The site on azurin posed a problem of mixed chemistry. Methionines, alanines, glycines and aromatic rings offered a largely nonpolar surface, much of it in loops, with lysines, a threonine and exposed backbone groups scattered among them. A binder had to cover the greasy parts while accommodating the polar ones.

Target sequence: MLLASCGGGGGESKKDSSKDEGMKIEQKTQEKAEKDVPETVEITIEGDDQMKFNMKKIEVYEGQTVKLTLKHVGKMTKKAMGHNWVLLAKGVDKAAFGAEAAGMENGIENDHIPADRSEDIIAHTKLLGGGEETTIEFEAPEAGGYDFMCSFPGHYASMNGKFIVKKP

Starting binder, a 64-residue minibinder that met the target with two helices: SKKELRDIRKMFHFMKNEYKKLLEELENEEDEEERKRKREQAKAMAQMMKMMEKLMKELMKKLQ

Predicted structure:
Amino acid sequence: MLLASCGGGGGESKKDSSKDEGMKIEQKTQEKAEKDVPETVEITIEGDDQMKFNMKKIEVYEGQTVKLTLKHVGKMTKKAMGHNWVLLAKGVDKAAFGAEAAGMENGIENDHIPADRSEDIIAHTKLLGGGEETTIEFEAPEAGGYDFMCSFPGHYASMNGKFIVKKP
Amino acid sequence: SKKELRDIRKMFHFMKNEYKKLLEELENEEDEEERKRKREQAKAMAQMMKMMEKLMKELMKKLQ
């Protein structure tokens, strides 16, 4: 069975002016929202010596450039209490990702970021020790909900949160 | 370094004690969601302790 819009004679519903108005309204709304949203959002998140991030939720808008700074506000060395920030693609299992990251050969040297998981990672920082900080920039992914976590061995269980991308 | 070894030894001792406590809590936990959460925590602690043991051995060998 053909779709009425494609089938021929013109799907009389195709001349429905309400459909055209709906498209115009949607287009105009999107343009207005984009104009009202700052081009860049700056976020600072902290990890400490108690294996905690200082926030559980980050919200941004689709289309923004995200400038994320991770600060390790503790004093412990990287080998004992390393922290990174990893933004996972939708649907990635945090526990499975964390277990693979924990089992890496030369994990510390490679920031506990598995090379074979590049499609599962939207963005990540390097691994930090106490007193260090780093900044990354990335484009906000499409609207939706995402998980972030620390992939240092065992940290995913207490160091994770939600990264929410809203439509402007 | 000596600081790295000291930090890892402190964390290992702490995690070992917390792991024992968590296993005892799991034996008495009747709420399924809490048991699932605590099991996940135990897995994470085991991952940490395994890595700390490896690093301690490497650092002790290097500092001899």

All structures and binding outcomes here came from computation, and none was checked by experiment. Each step made one replacement in the working design, meaning the best binder up to that point.

## Step 1: position 44

Replacing A with I at position 44 was predicted to diminish binding sharply. The alanine, in the binder's second helix, had rested against target G154 and Y156, whereas the isoleucine variant could not be placed reliably. Glycine lets a helix approach closely, so there may have been no room for a branched side chain.

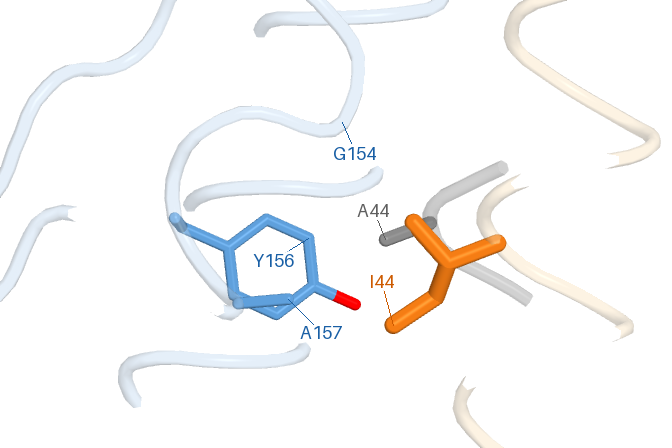
A to I at position 44 beside target G154, Y156 and A157, with the old side chain gray, the new one orange and target residues blue. Each close-up shows one of several predicted models, with close polar atoms joined by dashes; the discussion ignores those that don't recur across predictions.

## Step 2: position 7

With D to E at position 7, the modelled interaction got much weaker. This first-helix aspartate had touched target M76 and hydrogen-bonded to both the backbone and side chain of T77. Glutamate gave no trustworthy complex. It kept the charge, but its extra carbon probably carried the carboxylate out of position.

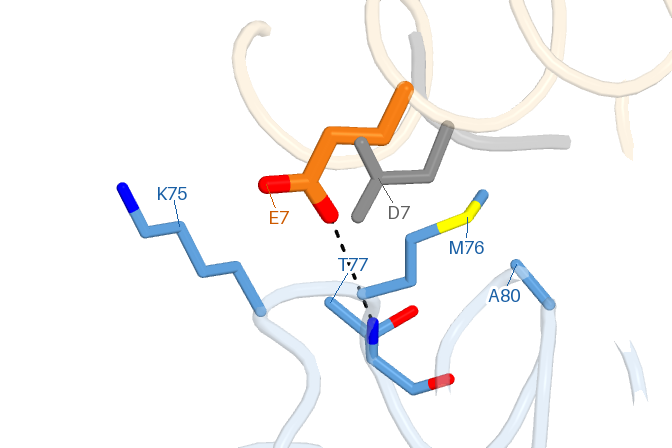
D to E at position 7, with target K75, M76, T77 and A80.

## Step 3: position 44

A to Q at position 44 caused a large drop in predicted binding. No dependable binding arrangement emerged. Glutamine is more flexible and polar than isoleucine, yet still far bigger than the methyl group that had fitted against target G154 and Y156, which again suggested crowding.

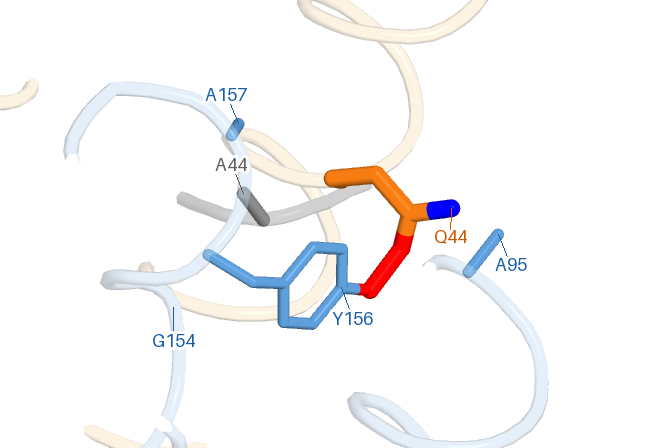
A to Q at position 44, with target A95, G154, Y156 and A157.

## Step 4: position 55

The modelled interaction got weaker with L to Q at position 55. Leucine, on the second helix, had lain against target K79, while glutamine only grazed K79 and I108. Lysine has a long hydrocarbon stem beneath its charge, and leucine was presumably the better partner for it.

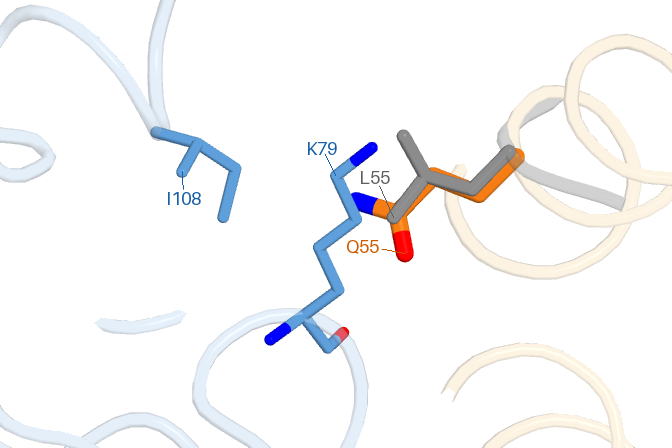
L to Q at position 55, with target K79 and I108.

## Step 5: position 4

E to K at position 4 was predicted to diminish binding greatly. The glutamate, early in the first helix, had contacted target T77 and formed a salt bridge with K79. With lysine, the binder's placement became uncertain, plausibly because an attraction had been exchanged for repulsion between positive charges.

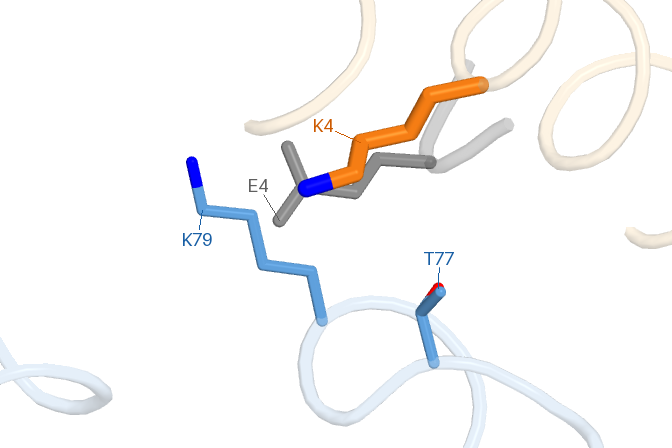
E to K at position 4, laid onto the earlier design's pose, with target T77 and K79.

## Step 6: position 47

Changing Q to F at position 47 left the modelled interaction far weaker. The second-helix glutamine had leaned on A102 in a target helix, and the phenylalanine variant found no convincing fit. Although alanine is a nonpolar neighbor, a rigid ring may have needed more space than this spot offered.

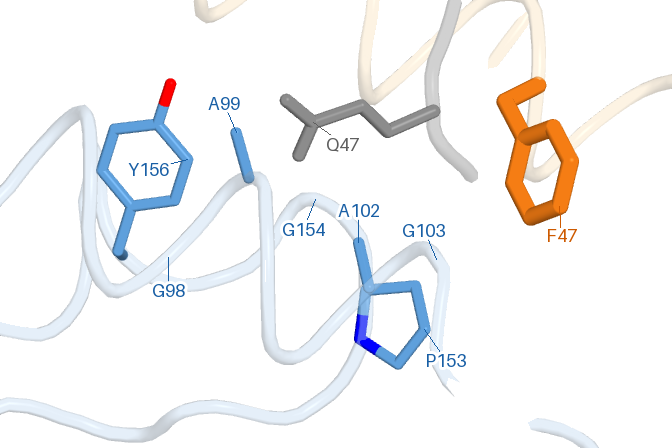
Q to F at position 47, with target residues including G98, A99, A102 and P153.

## Step 7: position 47

Predicted binding also fell steeply with Q to R at position 47. The glutamine's contact with target A102 gave way to an unresolved interface. Arginine and phenylalanine differ greatly in polarity but are both larger than glutamine, making size the simplest shared explanation.

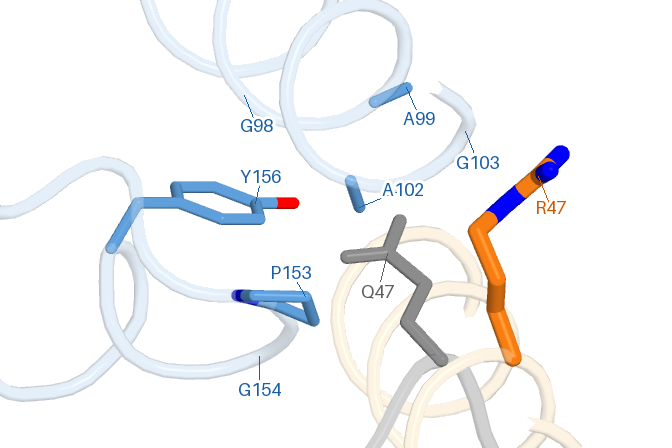
Q to R at position 47, with target residues including A99, A102, G154 and Y156.

## Step 8: position 54

K to N at position 54 was predicted to diminish binding. Neither side chain at this second-helix position touched the target consistently, so direct contacts did not explain the result. Elsewhere, binder Q47 lost target A102 and binder L55 lost target K79. Asparagine suits helices less well than lysine and may have unsettled this stretch.

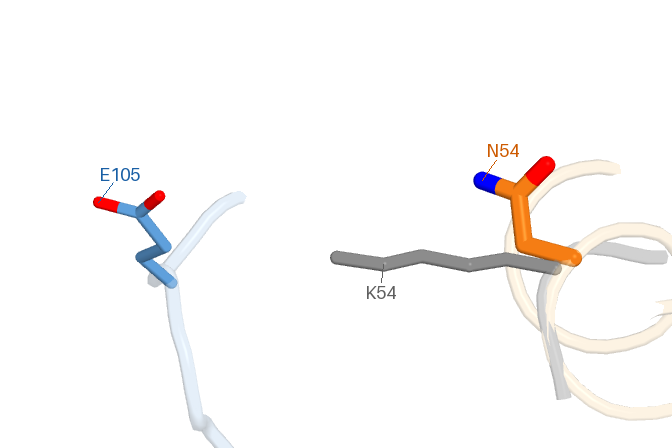
K to N at position 54, with target E105.

## Step 9: position 11

After M to Q at position 11, the modelled interaction was much weaker. This first-helix methionine had nestled against target M76 and M81, and no credible complex was obtained with glutamine. The two side chains are similar in length, so the likely cost was putting a water-loving amide against a greasy methionine patch.

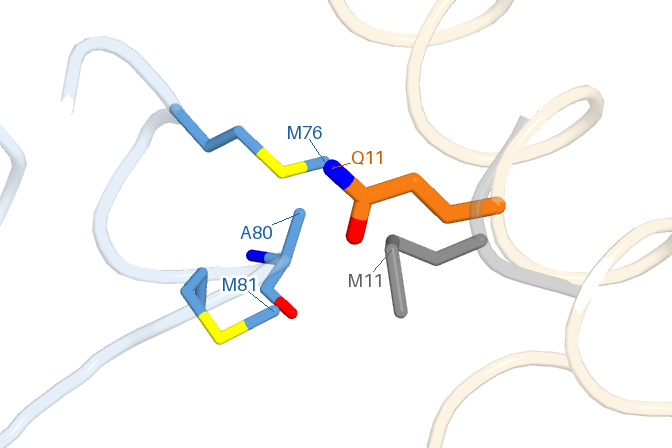
M to Q at position 11, laid onto the earlier design's pose, with target M76, A80 and M81.

## Step 10: position 4

E to G at position 4 brought a severe loss of predicted binding. The binder no longer had a well-defined position on the target. Glycine removed the side chain that had met target T77 and K79 without introducing a positive charge. Taken with step 5, this suggested that the glutamate itself was valuable, although glycine could also have loosened the helix.

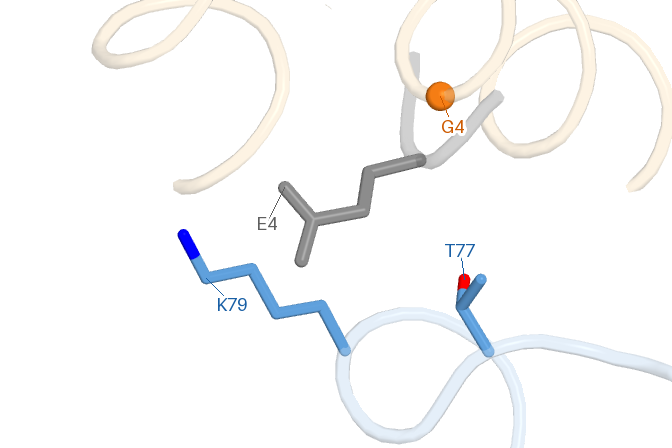
E to G at position 4, laid onto the earlier design's pose, with target T77 and K79.

## Step 11: position 8

I to V at position 8 was predicted to boost binding. Valine kept the isoleucine's contacts with target K79 and A80, and binder M11, a turn farther along the first helix, now reached A80 too. Trimming one carbon may have let the helix settle more snugly while staying nonpolar. The V8 variant became the working design.

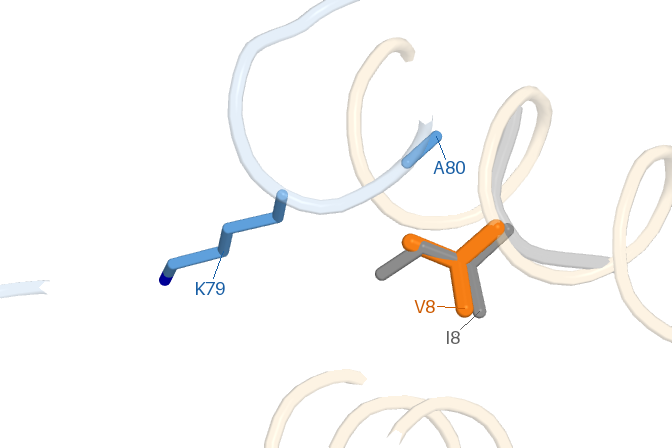
I to V at position 8, with target K79 and A80.

## Step 12: position 44

With A to K at position 44, the modelled interaction got far weaker than that of the new working design. Alanine's fit against target G154 and Y156 was replaced by no reliable arrangement. Lysine probably met the same shortage of space as the earlier replacements here, with a charge to accommodate as well.

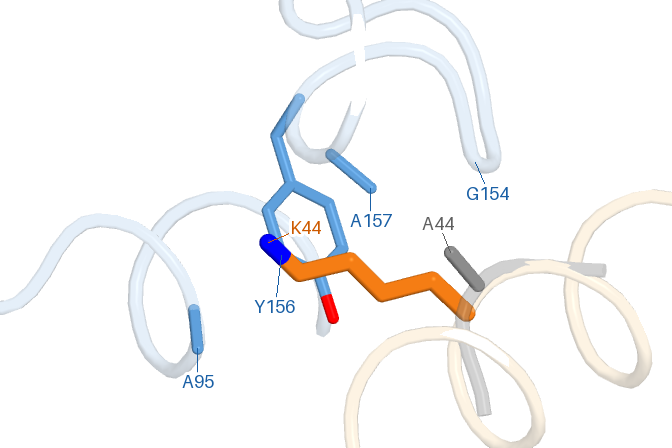
A to K at position 44, laid onto the earlier design's pose, with target A95, G154, Y156 and A157.

## Step 13: position 7

D to N at position 7 was predicted to diminish binding drastically. The complex became too uncertain to read. Asparagine has nearly the shape of aspartate but is neutral and swaps an acceptor oxygen for a donor group. Since glutamate had also fared badly, hydrogen bonding to target T77 seemed to need both the short reach and the carboxylate.

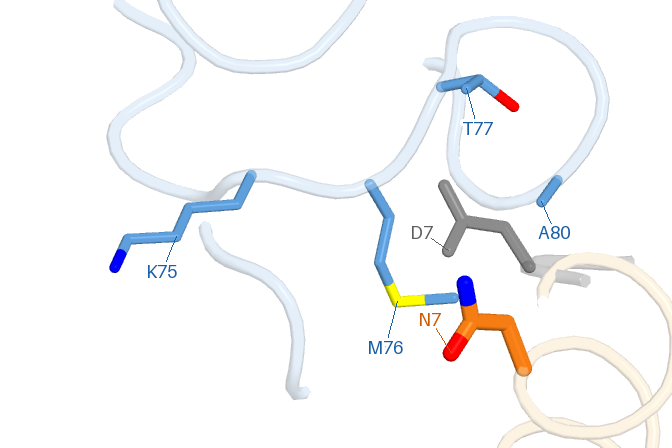
D to N at position 7, with target K75, M76, T77 and A80.

## Step 14: position 51

The modelled interaction got stronger with M to Y at position 51 of the binder. The second-helix methionine had covered target F152 and P153. Tyrosine kept those contacts and added a hydrogen bond to the backbone of target K79, its ring suiting the nonpolar surface and its hydroxyl a polar partner.

That gain apparently outweighed losses elsewhere: binder V8 left target K79, binder M48 left target H155, and a backbone hydrogen bond between binder E40 and target Y156 disappeared. Y51 joined V8 in the working design.

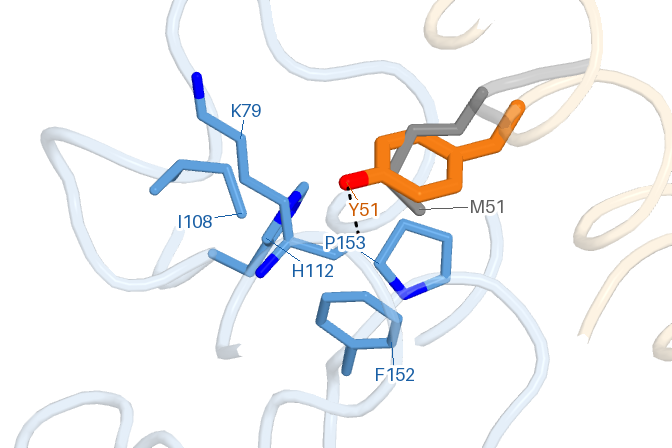
M to Y at binder position 51, with target K79, I108, H112, F152 and P153.

## Step 15: position 48

M to R at position 48 was predicted to diminish binding. This second-helix methionine had touched target M51 and G154, but arginine kept only M51. On the first helix, K3 lost its backbone hydrogen bond to target K75 and its contact with T77, while E4 lost its packing against target K79. A bulky charged group on this nonpolar patch may have shifted the whole binder.

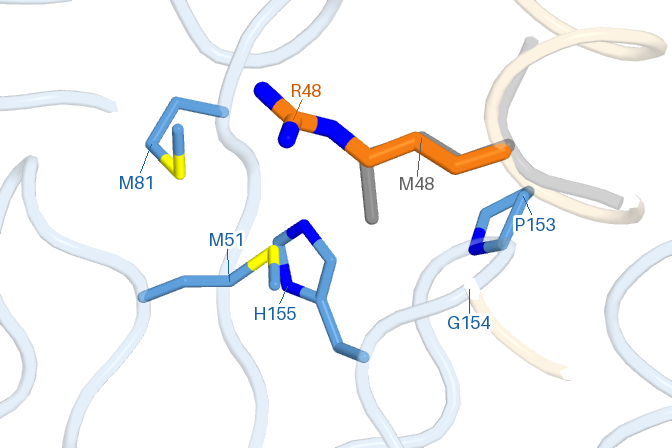
M to R at position 48, with target M51, M81, P153, G154 and H155.

## Step 16: position 44

A to L at position 44 made the modelled interaction much weaker. Leucine still touched target Y156 but lost alanine's contact with G154. Binder E40 lost its hydrogen bond and packing with Y156, and binder Q47 came away from target A99, which it had been touching in the working design.

New contacts from binder V8 to target K79 and from binder Y51 to target H112 did not compensate. The pattern suggested that extra bulk pried this end of the helix away, consistent with every other replacement tried here.

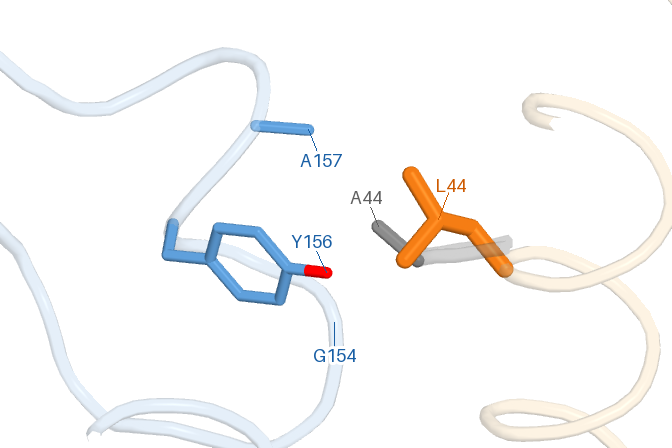
A to L at position 44, with target G154, Y156 and A157.

## Step 17: position 52

M to Y at position 52 was predicted to boost binding. Tyrosine preserved the second-helix methionine's contact with target A80 and added a hydrogen bond to that residue's backbone, while binder M48 regained target H155. As at position 51, the benefit probably came from combining nonpolar coverage with a hydroxyl that could reach the backbone. Y52 was kept.

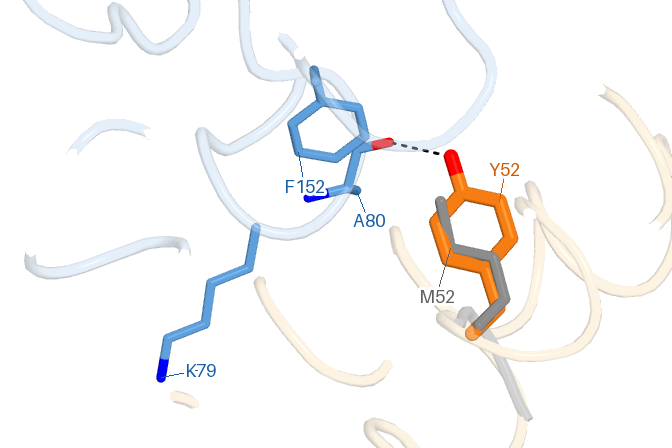
M to Y at position 52, with target K79, A80 and F152.

## What the predictions favored

The best design overall carried I to V at position 8, M to Y at position 51 and M to Y at position 52. Its interface was modelled with confidence, and its predicted binding was far stronger than that of the starting binder.

Final sequence: SKKELRDVRKMFHFMKNEYKKLLEELENEEDEEERKRKREQAKAMAQMMKYYEKLMKELMKKLQ

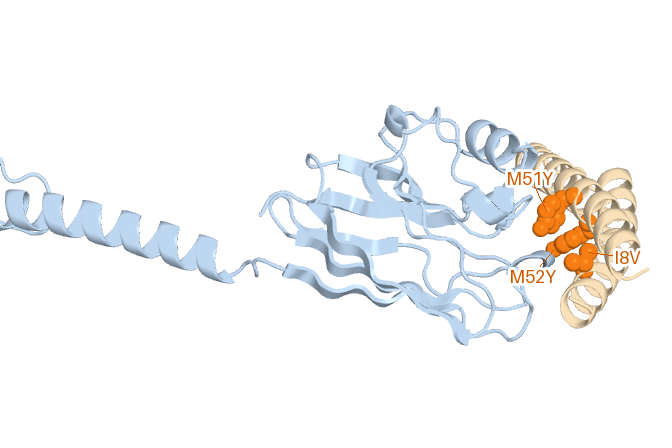
The whole final complex, with the target pale blue, the binder pale orange and side chains that differ from the start as orange spheres.

On the binder's first helix, the predictions favored precisely placed acids: E4 to pair with target K79 and D7 to hydrogen-bond with target T77. Next to them, they favored a compact V8 against target A80 and a nonpolar M11 against target M76 and M81.

On the second helix, they favored a tiny A44 opposite target G154 and Y156, a moderately sized Q47 by target A99, and nonpolar M48 and L55 against target M51 and K79, respectively. Tyrosines at binder positions 51 and 52 supplied both packing and hydrogen bonds to the target backbone at K79 and A80. Binder K3 and E40 added hydrogen bonds to target K75 and Y156, but were never varied. Neither was binder K62, whose positive charge ended up near target K79.

The predictions argued against extra bulk at binder positions 44 and 47, polar or charged replacements at 11, 48 and 55, and asparagine at 54. They also disfavored giving up the acid at 4 or altering the length or charge of the aspartate at 7.